Ranking nanobody mutants against PuuR

The target is the HTH-type transcriptional regulator PuuR from Psychrobacter.

Target sequence: MTTFFSDEWKEPKARVVVTPKDLIELSEPSSRVSLKQVYNCSTTKNLGFLIETYQPNSSTEEKIAHEGEEIGTVIEGKVLIRIEETTYLLNEGDSYVIDTIKPHTFINPTDGVTRIVSAHTPTTY

Starting nanobody, numbered sequentially rather than by an antibody scheme: QVQLQESGGGLVQPGGSLRLSCAASGFTFSDYDMSWVRQAPGEGREWVSDIYTENGITFYADSVKGRFTIARDNVKNTLYLLMDSLKSDDTAVYYCARLSTRRNDDGILTYDHWGQGTQVTVSS

Folding the sequences together gives this model.
Amino acid sequence: MTTFFSDEWKEPKARVVVTPKDLIELSEPSSRVSLKQVYNCSTTKNLGFLIETYQPNSSTEEKIAHEGEEIGTVIEGKVLIRIEETTYLLNEGDSYVIDTIKPHTFINPTDGVTRIVSAHTPTTY
Amino acid sequence: QVQLQESGGGLVQPGGSLRLSCAASGFTFSDYDMSWVRQAPGEGREWVSDIYTENGITFYADSVKGRFTIARDNVKNTLYLLMDSLKSDDTAVYYCARLSTRRNDDGILTYDHWGQGTQVTVSS
């Protein structure tokens, strides 16, 4: 039997448009925090971007310190950001700038969903 | 009126254990995150531990991690701090504090109510 088309497998090309179905979930399936990466195929890009969804009263695990920076914005709900021994409260529309060398944890303190969009460098995902 | 009353402090030898209690009244206890904060003589206040939801999310200062356990009983409206393996450096007044839903001008989550404190003294 001859397959009439046998196209060469090709690496995905870098995309200008990334749709929701193309996002890559980085969190474990049982996690109440979803971290979806806007994937690109270029290894020369220095920016990572995440679309983050926090179920009610959920938190990230404390992240191990690493060189880098993260900035993000709360687009829905509220978040607590714990950096070392200090806790910051961000409301909807607030943005953060953090040095990821310090241990940090994000907590949704509400009974609703919190959504955050964030960018980070270097790309660690 | 919001009230927080600590108890359970005292004099203990190094390596000993204590359980601190904080009785809460005048508010719906289960709706609020709670903290233990301590102050040694001549020092500023030092955060010890937070509990953000019933038995779900807790944090500890590095100086007490593995030795102290924060817990809450939402039926009895009581916050606990179980302190094991006590050291002389743990000598302080321990305060129960309620975390607010507000922040200061620097964006830092605030405490809106404090107990009067209970003295813990660890001495050989």

All structures and outcomes here are computed predictions, and none comes from an experiment.

The first mutant, L109V in the nanobody's CDR3, is expected to enhance affinity. Leucine lies against target L80, T87 and L89, with a backbone hydrogen bond to T87. Valine gives up L80 but keeps the rest. Its branched side chain favors an extended backbone, which may suit pairing with a target strand, though the contacts alone do not explain the gain. This mutant becomes the parent sequence, on which further mutants are built and against which they are judged.

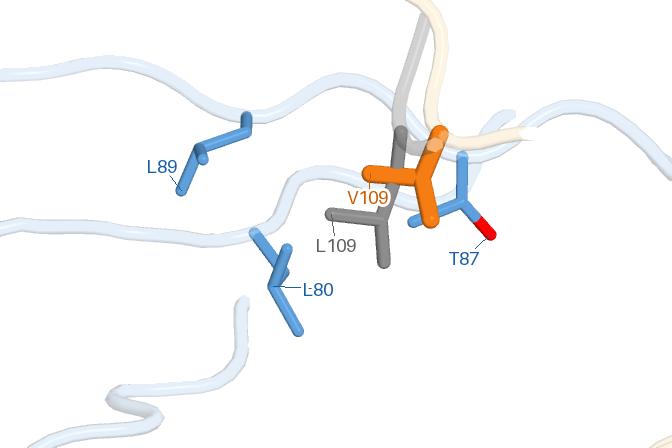
L109V beside target L80, T87 and L89, with the old side chain gray, the new one orange and target residues blue. Only one of the repeated predictions is pictured each time, with dashes for its possible hydrogen bonds; some don't hold up in repeat predictions, and the text doesn't count them.

Y52D+E54R+R103P+V109L is predicted to destabilize the complex severely. In the parent sequence, nanobody Y52 covers target L80, T87 and I107, while nanobody R103 forms a salt bridge with target D94. The mutant cannot be placed reliably, so its contacts are unknown. Aspartate beside a hydrophobic patch and proline in CDR3 are plausible liabilities, but no single mutation can be blamed.

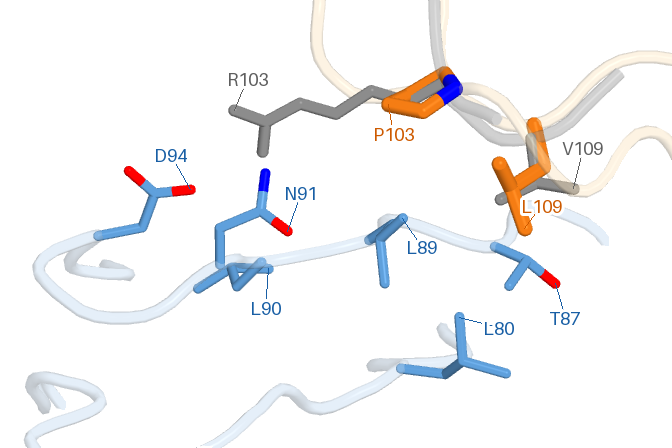
V109L and R103P, shown with target L80, T87, L89 and D94.

E54K, in CDR2, is expected to help. The glutamate rests against target N57, close to the like charge of target D111. Lysine forms a salt bridge with D111, so the benefit probably comes from replacing repulsion with attraction at this loop. E54K joins the parent sequence.

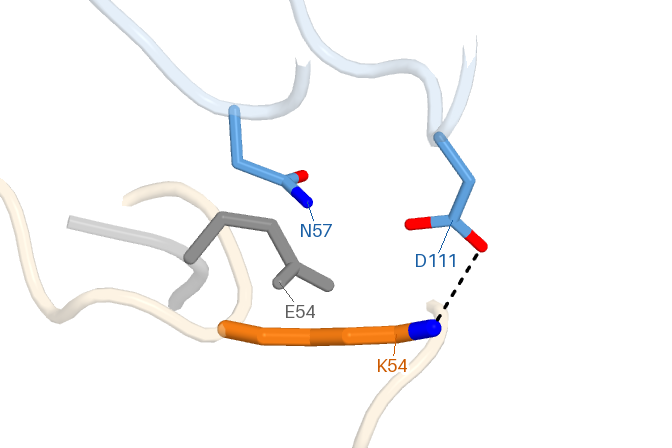
E54K with target N57 and D111.

For D50E+I57N+I108N+V109S, a large drop in affinity is expected. The parent sequence uses D50 to pair with target R82, I57 to meet target S59, and I108 and V109 to line the target strand from T86 to L89. No dependable arrangement emerges for the mutant. Making hydrophobic side chains polar may undermine the fit, although that cannot be separated from the effect of lengthening D50.

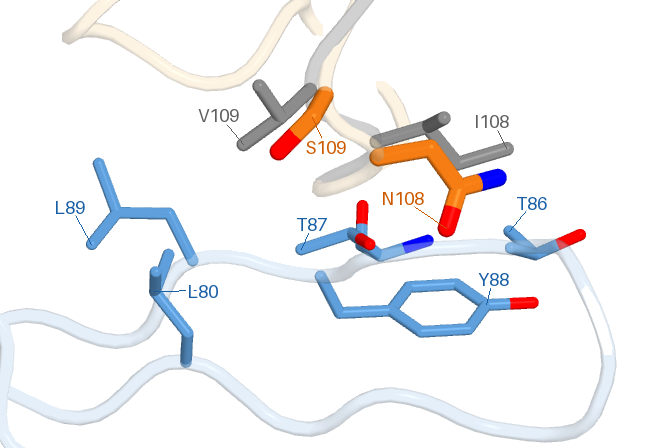
V109S and I108N, overlaid on the parent sequence's pose, with target L80 and T86 to L89.

I57Q is expected to hurt. Isoleucine in this CDR2 position leans on target S59, and glutamine makes a hydrogen bond to that residue instead. A polar group must shed water to form such a bond, so the exchange may not repay the loss of nonpolar contact. The parent sequence keeps I57.

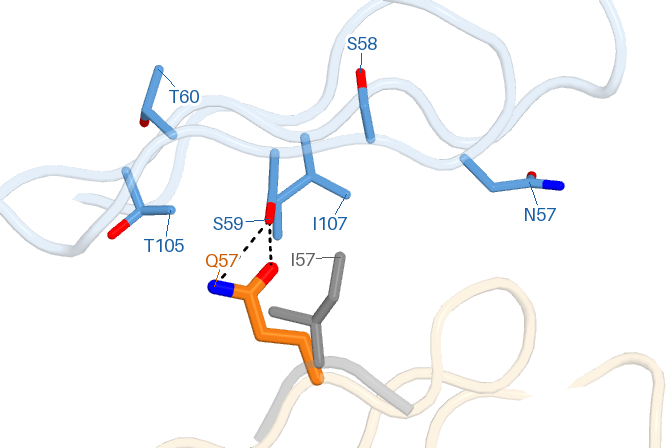
I57Q near target N57 to T60, T105 and I107.

F59V, also in CDR2, is expected to reduce affinity sharply. The phenylalanine ring spans target R82, T105 and I107, whereas valine reaches only R82. A salt bridge appears elsewhere, between nanobody K65 and target E62, without making up the difference. This surface of the target's strands seems to need a broad side chain.

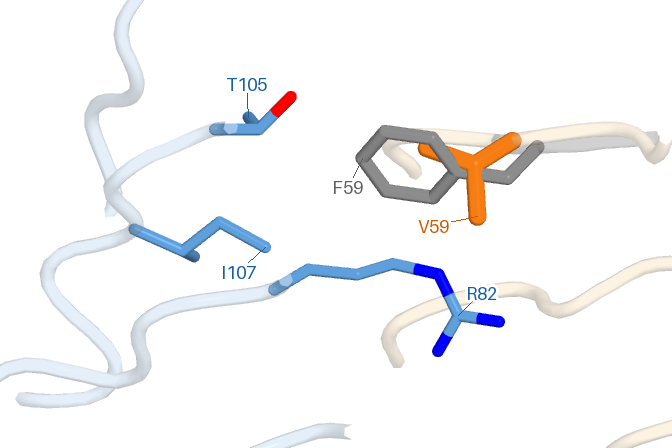
F59V with target R82, T105 and I107.

The CDR3 mutation R103S is predicted to destabilize the complex. Arginine lies along target L89, hydrogen-bonds to its backbone and forms the salt bridge with target D94. Serine only grazes L89, and is presumably too short to replace those interactions even apart from its lack of charge. R103 stays.

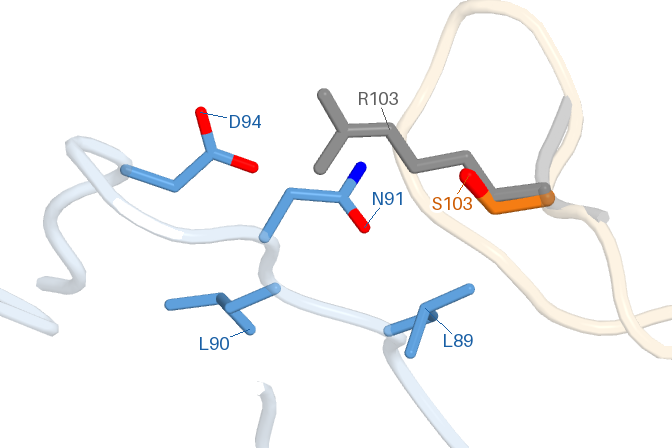
R103S beside target L89, L90, N91 and D94.

D50G is expected to leave affinity about the same. This CDR2 aspartate forms a salt bridge with target R82, while glycine makes no lasting contact with the target. The bridge may earn little more than it costs to strip water from the charges, a reminder that a visible interaction need not be a valuable one. With nothing gained, the parent sequence retains D50.

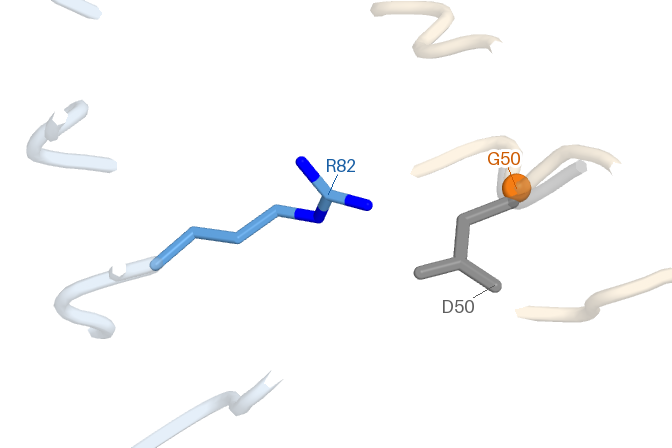
D50G with target R82.

D33L+I57V+G107S+V109L is predicted to stabilize the complex. In CDR1, L33 brushes target L80 and T87, where aspartate only brushed L80. Nanobody residue 57 shifts from target S59 to the hydrophobic I107. Nanobody S107 and the restored L109 preserve the backbone hydrogen bonds to target L89 and T87, respectively. Meanwhile, nanobody W47 loses contact with target R82, and nanobody Y52 loses both target L80 and its hydrogen bond to T87. Removing a charge near L80 or improving the fit against I107 could explain the gain, but neither is isolated here. All four mutations pass into the parent sequence.

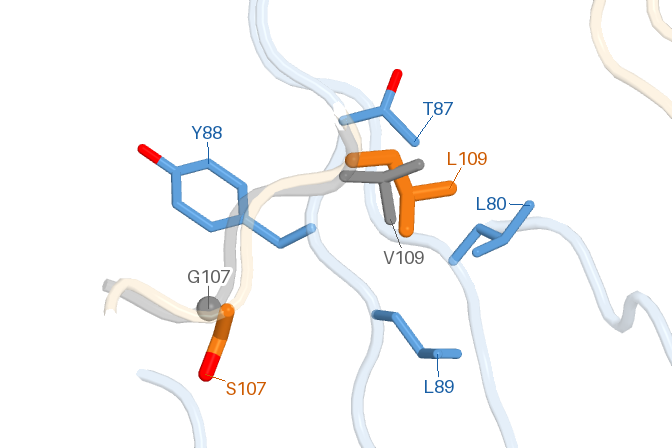
V109L and G107S alongside target L80, T87, Y88 and L89.

The reversion V57I is expected to be neutral. Valine sits against target I107, while isoleucine makes glancing contact with target S59, T60, T105 and I107. Either branched hydrophobic residue appears acceptable, which suggests that I57V does not account for the preceding gain by itself. V57 remains.

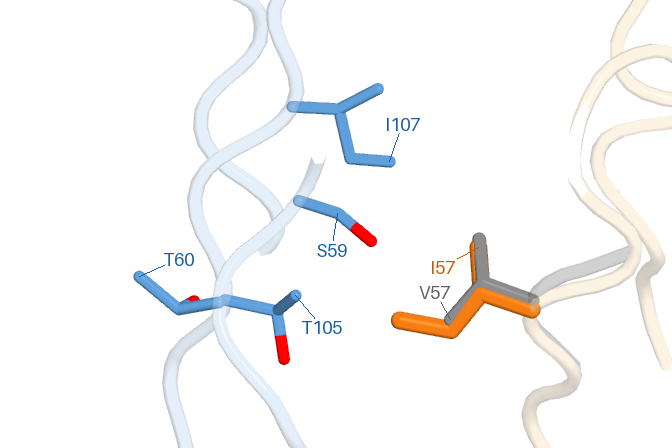
V57I among target S59, T60, T105 and I107.

With L33F, the predicted stability of the complex hardly moves. Phenylalanine settles against target L80, T87 and I107, where leucine only skims L80 and T87. Nanobody Y52 also gains contact with target P109, and nanobody L99 with target T87. The contacts do not explain why this fuller interface brings no benefit, and L33 is kept.

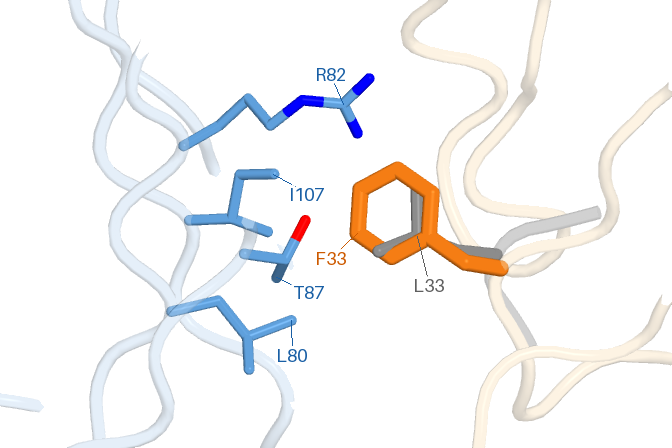
L33F with target L80, R82, T87 and I107.

R103M is expected to reduce affinity. Methionine preserves the side-chain contact with target L89, but loses the hydrogen bond to its backbone and the salt bridge to target D94. Read together with R103S, this suggests that length and nonpolar contact are not enough, and that arginine's charged, hydrogen-bonding tip matters.

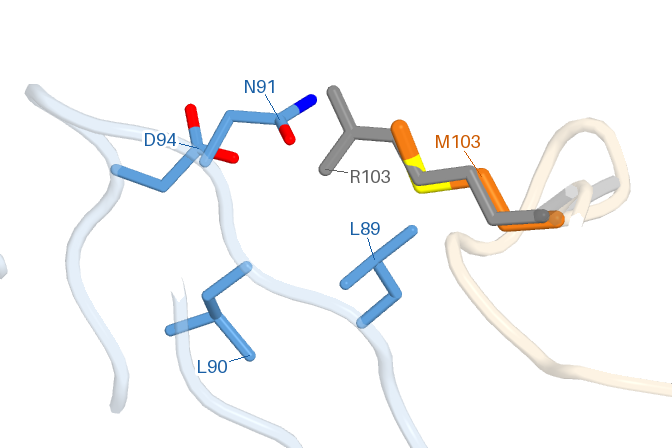
R103M beside target L89, L90, N91 and D94.

Another reversion, S107G, is expected neither to help nor to hurt. Serine and glycine make the same main-chain hydrogen bond with target L89, which probably explains why the side chain matters little. G107S therefore looks unlikely to have driven the earlier gain on its own. The parent sequence keeps S107.

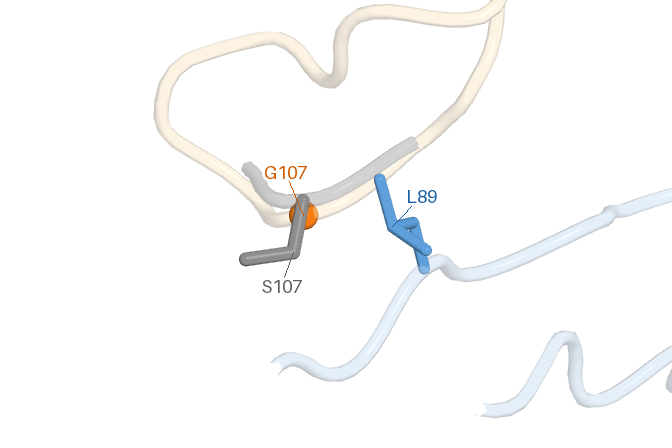
S107G with target L89.

Y52F+V57L+T101G+R103N is expected to hurt badly. Nanobody F52 lacks tyrosine's hydrogen bond to target N57, though it keeps target I107 and adds P109. Nanobody L57 still meets I107, and G101 loses a faint contact with target L89. N103 retains none of arginine's interactions with target L89 and D94. Nearby, nanobody S107 gains a hydrogen bond to the L89 backbone, while nanobody L109 loses contact with L89. The single mutants at 103 make the missing arginine a likely contributor, but the other mutations may add to the damage.

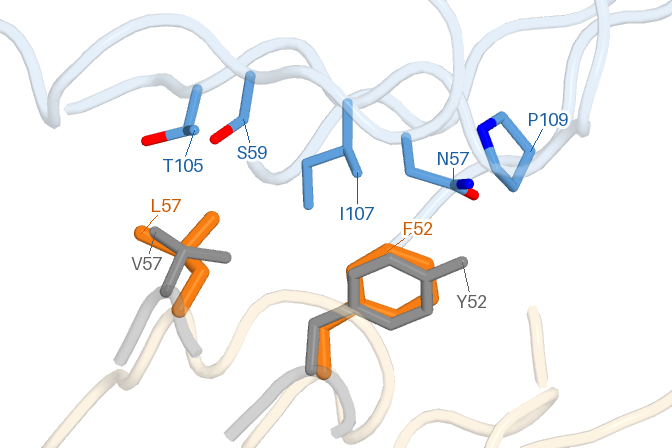
Y52F and V57L with target N57, S59, T105, I107 and P109.

No appreciable change in affinity is predicted for T101E. Threonine and glutamate both make only marginal contact with target L89. This CDR3 position seems peripheral enough to accept a negative charge, and the mutation is not carried forward.

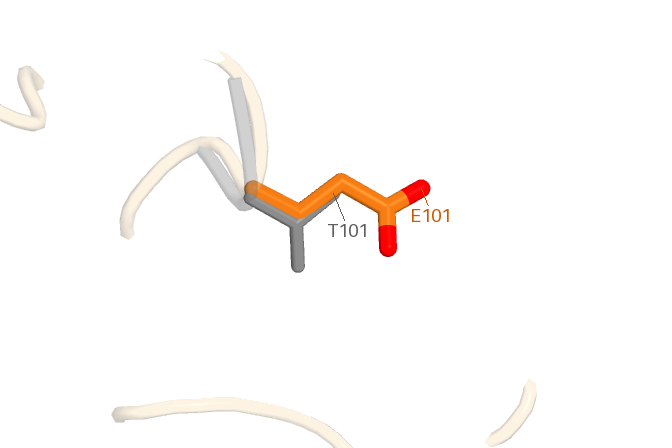
T101E, with no target residue near enough to be drawn.

N55Y, in CDR2, is predicted to destabilize the complex. Asparagine hydrogen-bonds to the backbone of target N57 and to target S59, whereas tyrosine simply rests against N57. The small amide appears to match this polar loop in a way that a bulky ring cannot, so N55 is retained.

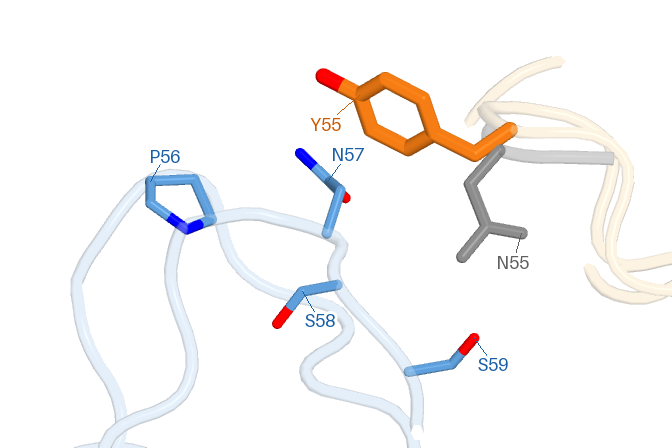
N55Y next to target P56, N57, S58 and S59.

The best design overall is the last parent sequence, which differs from the start by D33L+E54K+I57V+G107S, with position 109 back at leucine. Its interface is modelled with confidence, and it is predicted to form a far more stable complex than the starting nanobody.

Final sequence: QVQLQESGGGLVQPGGSLRLSCAASGFTFSDYLMSWVRQAPGEGREWVSDIYTKNGVTFYADSVKGRFTIARDNVKNTLYLLMDSLKSDDTAVYYCARLSTRRNDDSILTYDHWGQGTQVTVSS

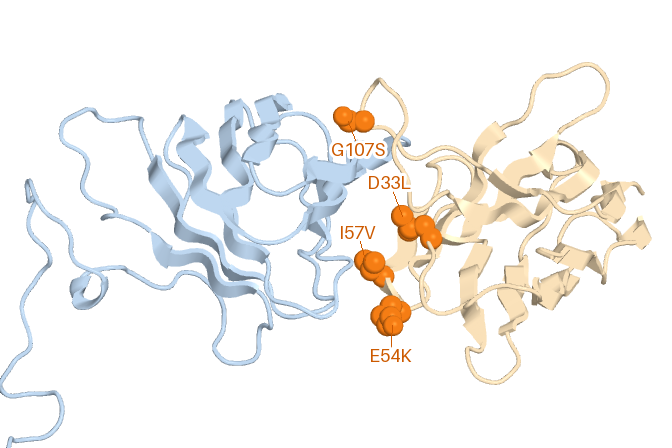
The whole final complex, with the target pale blue, the nanobody pale orange and the side chains that differ from the start as orange spheres.

The predictions favor a binder whose CDR3 pairs with the target strand from T86 to L89. Nanobody positions 107 and 109 supply the backbone hydrogen bonds, with glycine or serine at 107 and valine or leucine at 109, while nanobody I108 lies against target T86 and Y88. Valine wins the only isolated comparison at 109, although the best design carries leucine. At nanobody position 103, arginine is preferred, reaching both the backbone of target L89 and the charge of target D94.

In CDR2, the favored side chains are a broad aromatic ring at 59 over target R82, T105 and I107, valine or isoleucine at 57, and asparagine at 55 for the polar target loop. Lysine is preferred to glutamate at 54. Its salt bridge to target D111 is absent from the final model, where it rests on target N57, so avoiding a negative charge may be what counts. Nanobody Y52 also covers target I107, but is never varied alone. There is more freedom at nanobody positions 33, 50 and 101, where phenylalanine, glycine and glutamate, respectively, are tolerated.

The predictions argue against shrinking nanobody F59, replacing R103, putting a bulky ring at 55 or glutamine at 57. Less certainly, since they appear only in a combined mutant, polar side chains at nanobody positions 108 and 109 are also best avoided.